Minibinder variants against phosphoribosylglycinamide formyltransferase

The target is bacterial phosphoribosylglycinamide formyltransferase.

Target sequence: MKKIVILFSGDGFNAQNIVQKLHNKECFVACGITNKKDAKGIEKLTSLGIQTKVLQHGGFNSREEFDGKLVEIINSYKPDLVVLSGFMRILSRVFTENIKAINIHPSLLPKFKGTRAIERSFESLDNECGVSVHWVNSELDGGEIIVQKSFLKEQNETLENFSAKIKQIEYEIMPEAILKVLKI

Starting binder sequence: SRAEAEAVLERLKARVRRARAAGELDEPQADRAIDQMAELLREHGPEQFLTYSEEQMFEYYVDLVR

Predicted starting complex, target first:
């Protein structure tokens, strides 16, 4: 069975969804790793029987030093794929050159790279919005697209409804992208 | 643009210096944070640097060096 490691920084809703849909069915989720000791995703994953590791990024001299430690932890699991899901980091070449990883981003990349993509998509004049899963390389949100799905804004769309549509699509396409990359 | 990215970098440096003055960082920590932010701009170039938000960069690098 193919093995994955999930990286997250926050609520862990996408990580939870991946575990619920794929773990011990299509692939094995070996660990969830977070850089935030208070990330709500920790409890979500442990309640599903998934171990978690916390690597806080305090006391490091550089991004490279932190990423070196992160790569060590990841490689101890020997994963076939690393999945970034709300992992809030500025990655260095130490990570991107040594880890085979995919990321989910709540925009139709290359539009709205970077932070607050949901809000910026919502506030834009674009009618067509969506979610992208892409390979991680040295460029923020710049790797090759694996899966992308769009929807049209409704008239009088609210941020709440827009965000809910984004989340629904994230839950659909992230497991799809994982299976595609793992050739399952 | 490069001019925009350099302006962002200068605002971040000033913010780190204020945090140091407020006792949130010591001088070596502030120097490391500033050096790392400058390195990010140099390594990625202005366009990629500008995809990061100022608040996220500040929080990341201050947490990194503390």
């Amino acid at each position: 069975m193919k093995k994955i490691v999930i990286l997250f920084s926050g609520d862990g809703f996408n990580a939870q969804n991946i575990v619920q849909k794929l773990h011990n069915k299509e692939c094995f989720v070996a660990c969830g790793i977070t850089n935030k000791k208070d990330a709500k995703g920790i409890e979500k994953l442990t309640s599903l029987g998934i171990q978690t590791k916390v690597l806080q990024h305090g006391g490091f001299n550089s991004r490279e030093e932190f990423d070196g430690k992160l790569v060590e932890i990841i490689n101890s699991y020997k994963p076939d794929l690393v999945v970034l899901s709300g992992f809030m980091r500025i990655l260095s070449r130490v990570f991107t050159e040594n880890i085979k990883a995919i990321n989910i981003h709540p925009s139709l990349l290359p539009k709205f790279k970077g932070t607050r993509a949901i809000e910026r998509s919502f506030e834009s004049l674009d009618n067509e919005c969506g979610v992208s899963v892409h390979w991680v390389n040295s460029e923020l949100d710049g790797g090759e697209i694996i899966v992308q799905k769009s929807f049209l804004k409704e008239q009088n769309e609210t941020l709440e409804n827009f965000s809910a549509k984004i989340k629904q699509i994230e839950y659909e396409i992230m497991p799809e992208a994982i299976l595609k990359v793992l050739k399952i | 643009s490069r001019a925009e990215a350099e302006a962002v970098l200068e605002r971040l440096k000033a913010r780190v210096r204020r945090a140091r003055a407020a006792g949130e960082l010591d001088e070596p920590q502030a120097d490391r944070a500033i050096d790392q932010m400058a390195e990010l701009l140099r390594e990625h170039g202005p366009e990629q640097f500008l995809t990061y938000s100022e608040e996220q960069m500040f929080e990341y690098y201050v947490d990194l060096v503390r």

All structures and binding outcomes here are computed predictions, not measurements.

Round 1 changes Y to L at position 60 and D to S at position 63, both in binder helix 4. Y60 lies against target H57, R63 and I90, while D63 forms a salt bridge with target K36. The predicted effect is negative, and the variant has no reliable placement on the target. Losing either the ring or the charge pair could be responsible.

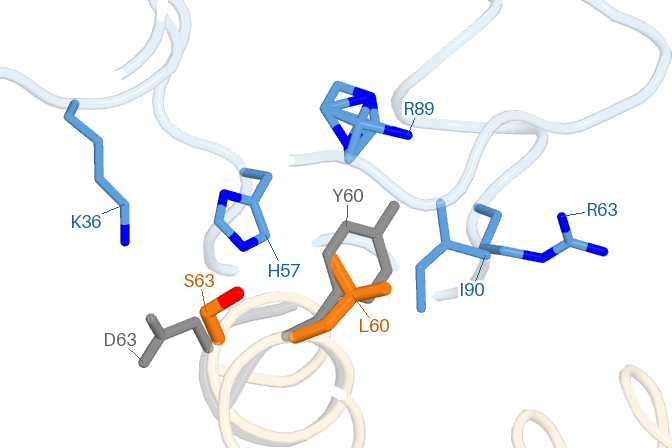
Y to L at position 60 and D to S at position 63, overlaid on the parent's pose, with old side chains gray, new ones orange and target K36, H57, R63 and I90 blue. Only one of the repeated predictions is pictured each time, with dashes for its possible hydrogen bonds; the discussion ignores those that don't recur across predictions.

Round 2 pairs Q to Y at position 36, in helix 2, with Y to W at position 61, in helix 4. Binder Q36 touches target S62 and hydrogen bonds to the backbone of target R63, which binder Y61 also touches and hydrogen bonds to. The pair has a negative predicted effect and leaves the binding geometry uncertain. Larger side chains may crowd target R63, though neither mutation is tested alone.

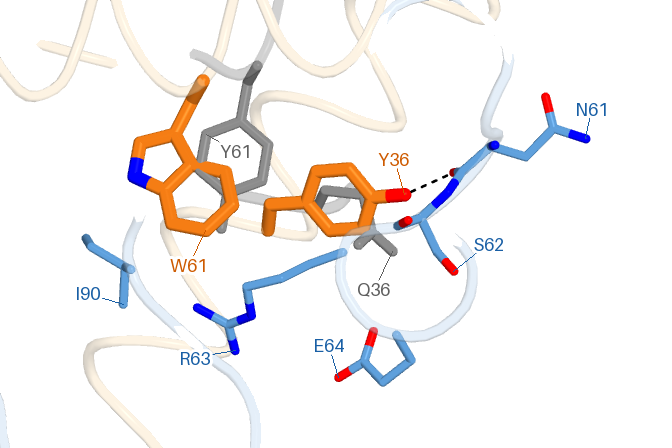
Q to Y at position 36 and Y to W at position 61, near target S62, R63 and I90.

Round 3 changes R to N at position 32, where the helix 2 arginine rests against target N61 and hydrogen bonds to it. Here the predicted effect is negative. No dependable complex emerges, perhaps because asparagine is too short to reach the same partner.

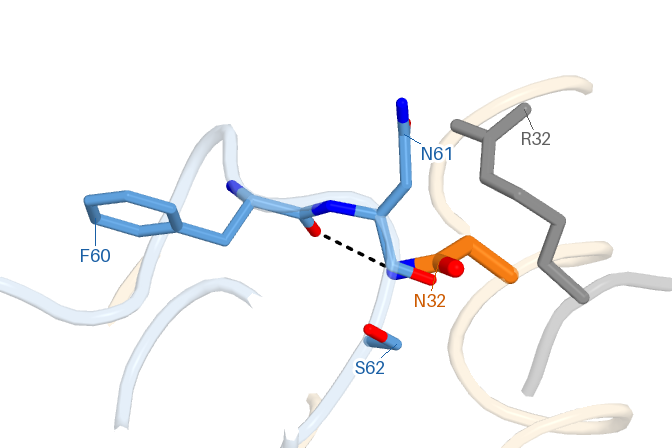
R to N at position 32, with target F60, N61 and S62.

In round 4 the mutation is Q to L at position 48, in helix 3. The glutamine hydrogen bonds to the backbone of target S138 and touches target E139. The predicted effect is negative, with no clear docking position. Leucine's side chain cannot form that hydrogen bond, which may explain the loss.

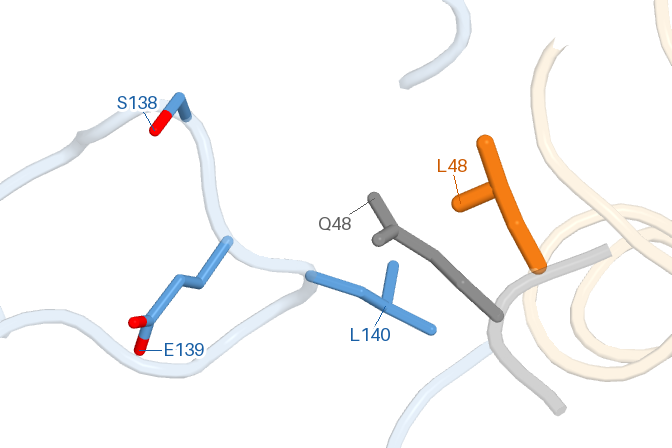
Q to L at position 48, beside target S138, E139 and L140.

Round 5 combines Y to E at position 60 with L to R at position 64. Both helix 4 residues contact target H57 and R63. Binder L64 also meets target F60 and S62, and its backbone hydrogen bonds to those of target G59 and F60. Together the mutations have a negative predicted effect, and their contacts cannot be assigned. Charged groups probably substitute poorly for one or both packing residues.

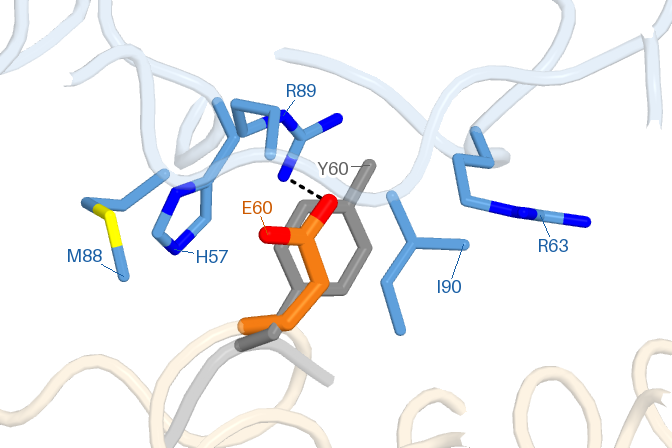
Y to E at position 60, among target H57, R63 and I90.

Round 6 changes only L to D at position 64, replacing the leucine nestled among target H57, F60, S62 and R63. Its predicted effect is negative, and the binder's placement is unresolved. Aspartate offers less nonpolar surface and is likely costly to shield from water here.

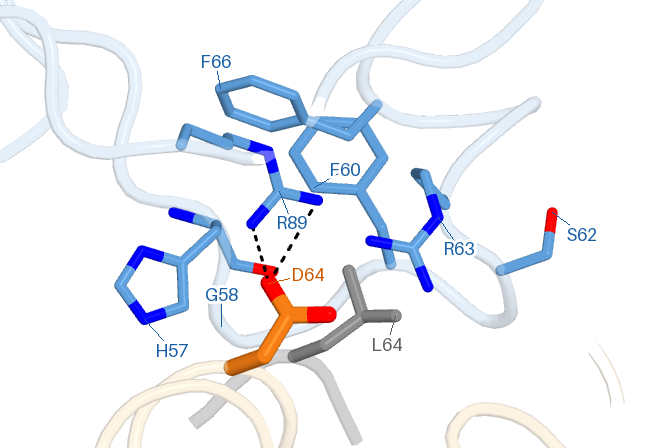
L to D at position 64, with target H57, F60, S62 and R63.

Round 7 makes two mutations, M to L at position 37 and Y to N at position 60. Binder M37, in helix 2, has no consistent target contact, whereas Y60 meets target H57, R63 and I90. The predicted effect is negative, without a trustworthy pose. The missing ring is the likelier cause, but position 37 could matter through the binder's fold.

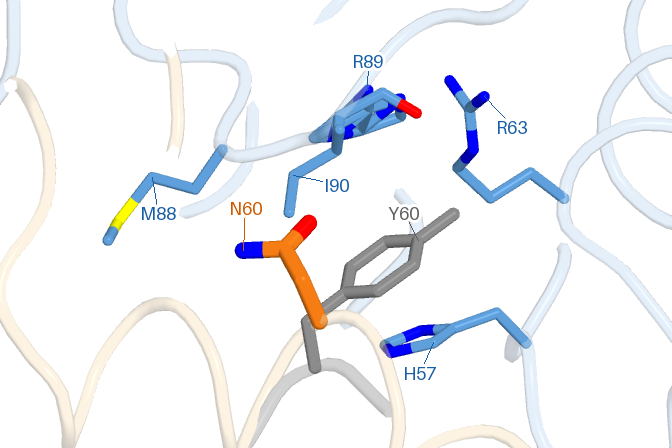
Y to N at position 60, overlaid on the parent's pose near target H57, R63 and I90.

Round 8 tries Y to P at position 61, replacing the tyrosine that leans on target R63 and hydrogen bonds to it. This has a negative predicted effect and yields no convincing complex. Proline lacks both an aromatic ring and a backbone NH, so it may distort helix 4 as well as lose packing.

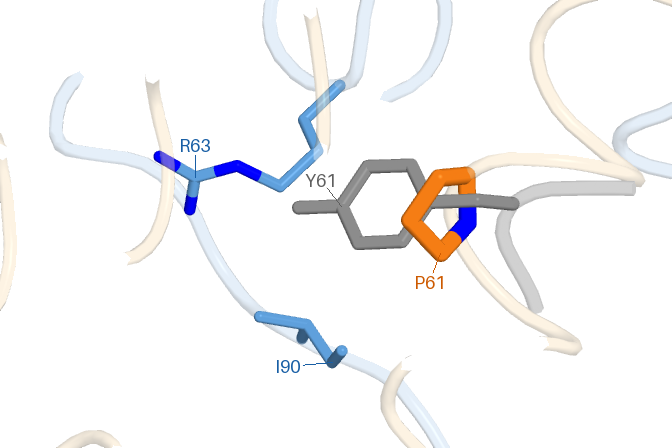
Y to P at position 61, overlaid on the parent's pose beside target R63 and I90.

Round 9 tries Y to F at position 61, replacing the same partner of target R63. The predicted effect is strongly positive, and this variant becomes the parent sequence. F61 keeps the packing against target R63 without the hydrogen bond. Elsewhere, binder S53 and Y60 gain hydrogen bonds to target T115 and R89, respectively, although binder L64 loses target H57 and binder E39 approaches the like-charged target E64. The ring seems to be the useful part, and removing its hydroxyl may let the interface settle more favorably.

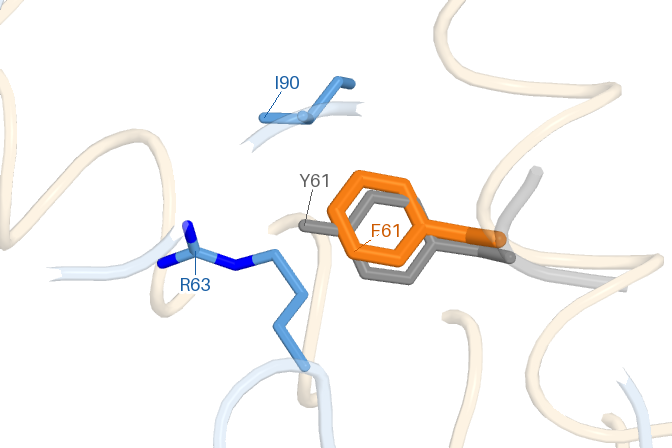
Y to F at position 61, beside target R63 and I90.

Round 10 changes T to L at position 51, in helix 3, where threonine only grazes target K113, G114 and L140. Against the new parent sequence, the predicted effect is strongly negative. No reliable pose remains, and the faint original contacts do not explain so large a loss.

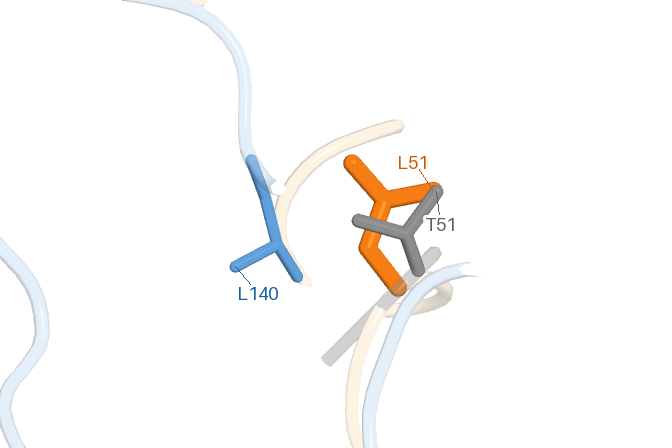
T to L at position 51, overlaid on the parent's pose near target L140.

Round 11 changes S to G at position 53, a binder loop residue that hydrogen bonds to target T115. The predicted effect is positive, so G53 joins F61 in the parent sequence. Glycine makes no lasting target contact, but binder F61 now reaches target I90. Greater backbone freedom may help seat helix 4, outweighing the lost bond.

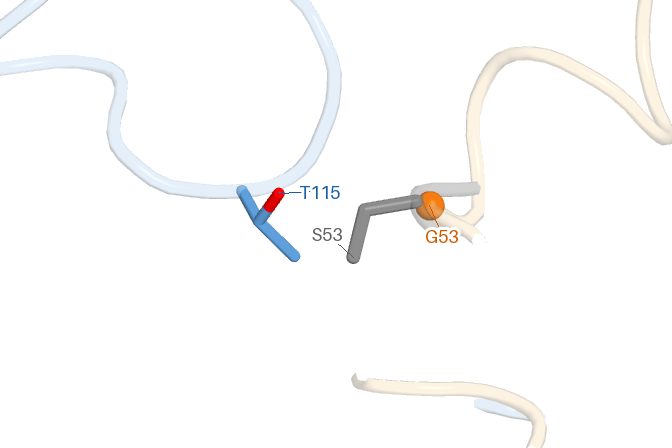
S to G at position 53, next to target T115.

In round 12 the mutation is L to Y at position 64. In this parent sequence, the leucine touches target F60, S62, R63 and F66 and makes backbone hydrogen bonds with target G58, G59 and F60. A strongly negative predicted effect follows, with no settled binding geometry. Tyrosine may be too bulky to let the two backbones stay close.

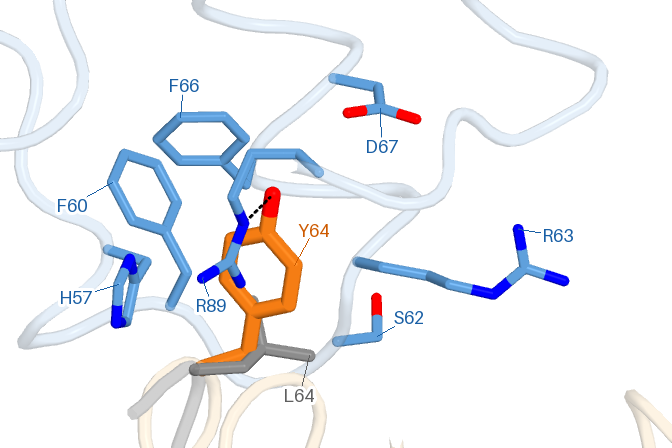
L to Y at position 64, among target F60, S62, R63 and F66.

Round 13 changes Y to S at position 60, where the ring lies against target H57, R63 and I90. The predicted effect is negative. Serine still touches target I90 and makes a backbone hydrogen bond to target R89, but loses the other two partners, while binder L64 loses target F66. This single mutation suggests that the ring's broad packing is worth more than the new bond.

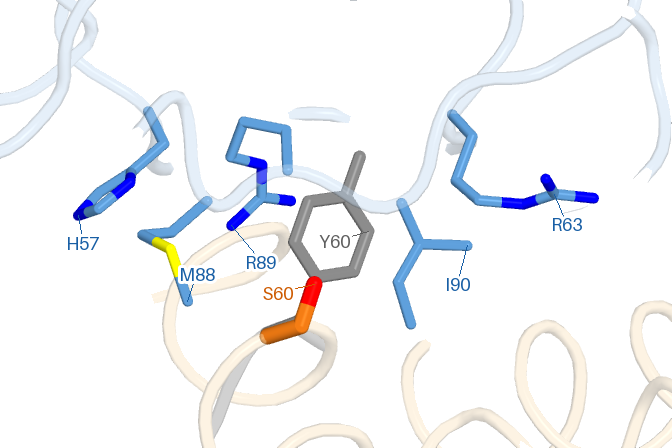
Y to S at position 60, with target H57, R63, R89 and I90.

Round 14 combines Y to E at position 60 with L to Q at position 64, replacing residues that together cover target H57, F60, S62, R63, F66 and I90. Their predicted effect is strongly negative, and the binder cannot be placed with confidence. Polar replacements probably weaken helix 4's packing, though each mutation's share is unknown.

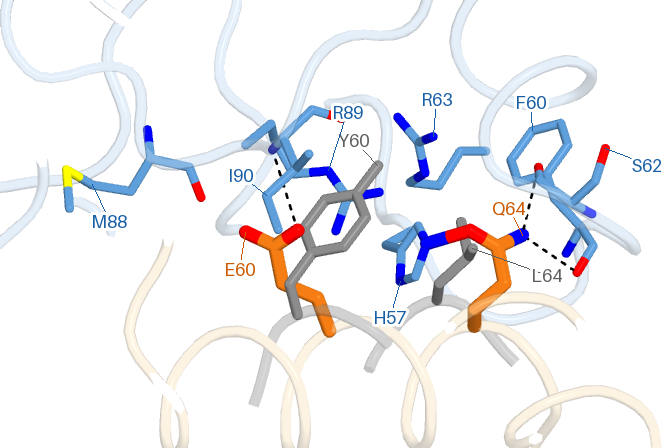
Y to E at position 60 and L to Q at position 64, near target H57, F60, R63 and I90.

Round 15 combines T to L at position 51 with M to L at position 57, in helix 4. Binder T51 brushes target K113, G114, T115 and L140, and binder M57 lightly touches target I90. The predicted effect is positive, and both mutations are kept. L51 rests against target K113 and forms a backbone-to-backbone hydrogen bond with target T115, while L57 still only skims target I90. Binder Q48 gains contact with target L140, binder Y60 hydrogen bonds to the backbone of target I90, and binder L64 trades target F66 for H57. Given round 10, L51 may need G53, L57 or both in order to fit, and neither new mutation can take the credit alone.

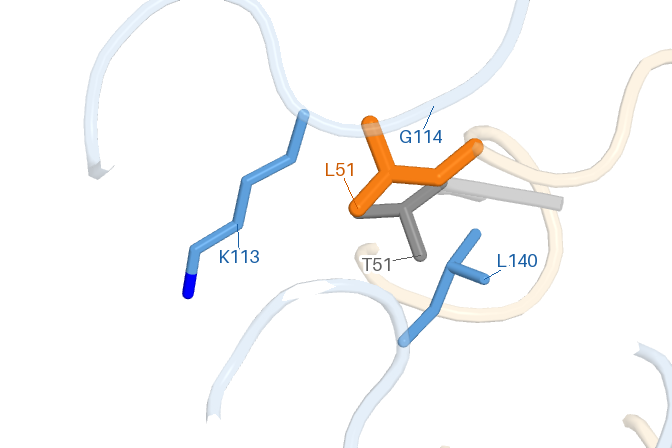
T to L at position 51, beside target K113, G114 and L140.

The best design overall comes from round 15 and carries L51, G53, L57 and F61. Relative to the start, their combined predicted effect is strongly positive, and the interface is modelled with confidence.

Final binder sequence: SRAEAEAVLERLKARVRRARAAGELDEPQADRAIDQMAELLREHGPEQFLLYGEEQLFEYFVDLVR

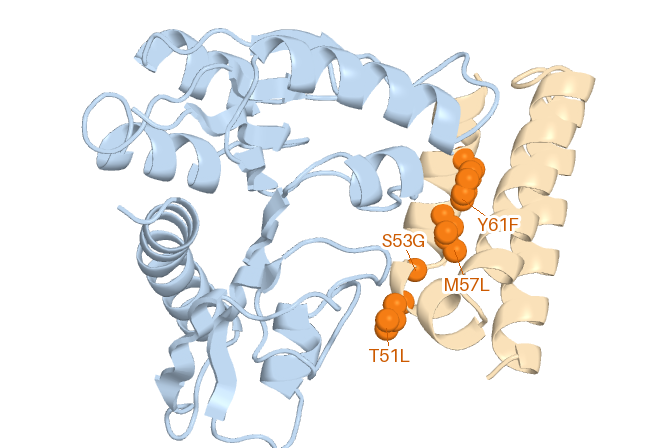
The final complex, with the target pale blue, the binder pale orange and side chains that differ from the start as orange spheres.

The predictions favor a binder that covers target H57, F60, R63 and I90 with largely nonpolar side chains from helix 4: tyrosine at position 60, phenylalanine at 61 and leucine at 64, whose backbone pairs with target G59 and F60. Binder L40 and Y52 add packing against target I90, though neither is varied. Around this center, the favored design keeps long polar side chains, with binder R32, Q36 and Q48 hydrogen bonding to target N61, R63 and S138, respectively. The acidic binder residues E43 and D63 form salt bridges with target R63 and K36.

The predictions also favor glycine at binder position 53, and support leucine at 51 only in the company of G53 and L57. They argue against shortening R32, making position 48 nonpolar, removing the ring at 60, putting proline at 61, or placing a charge or a bulky ring at 64.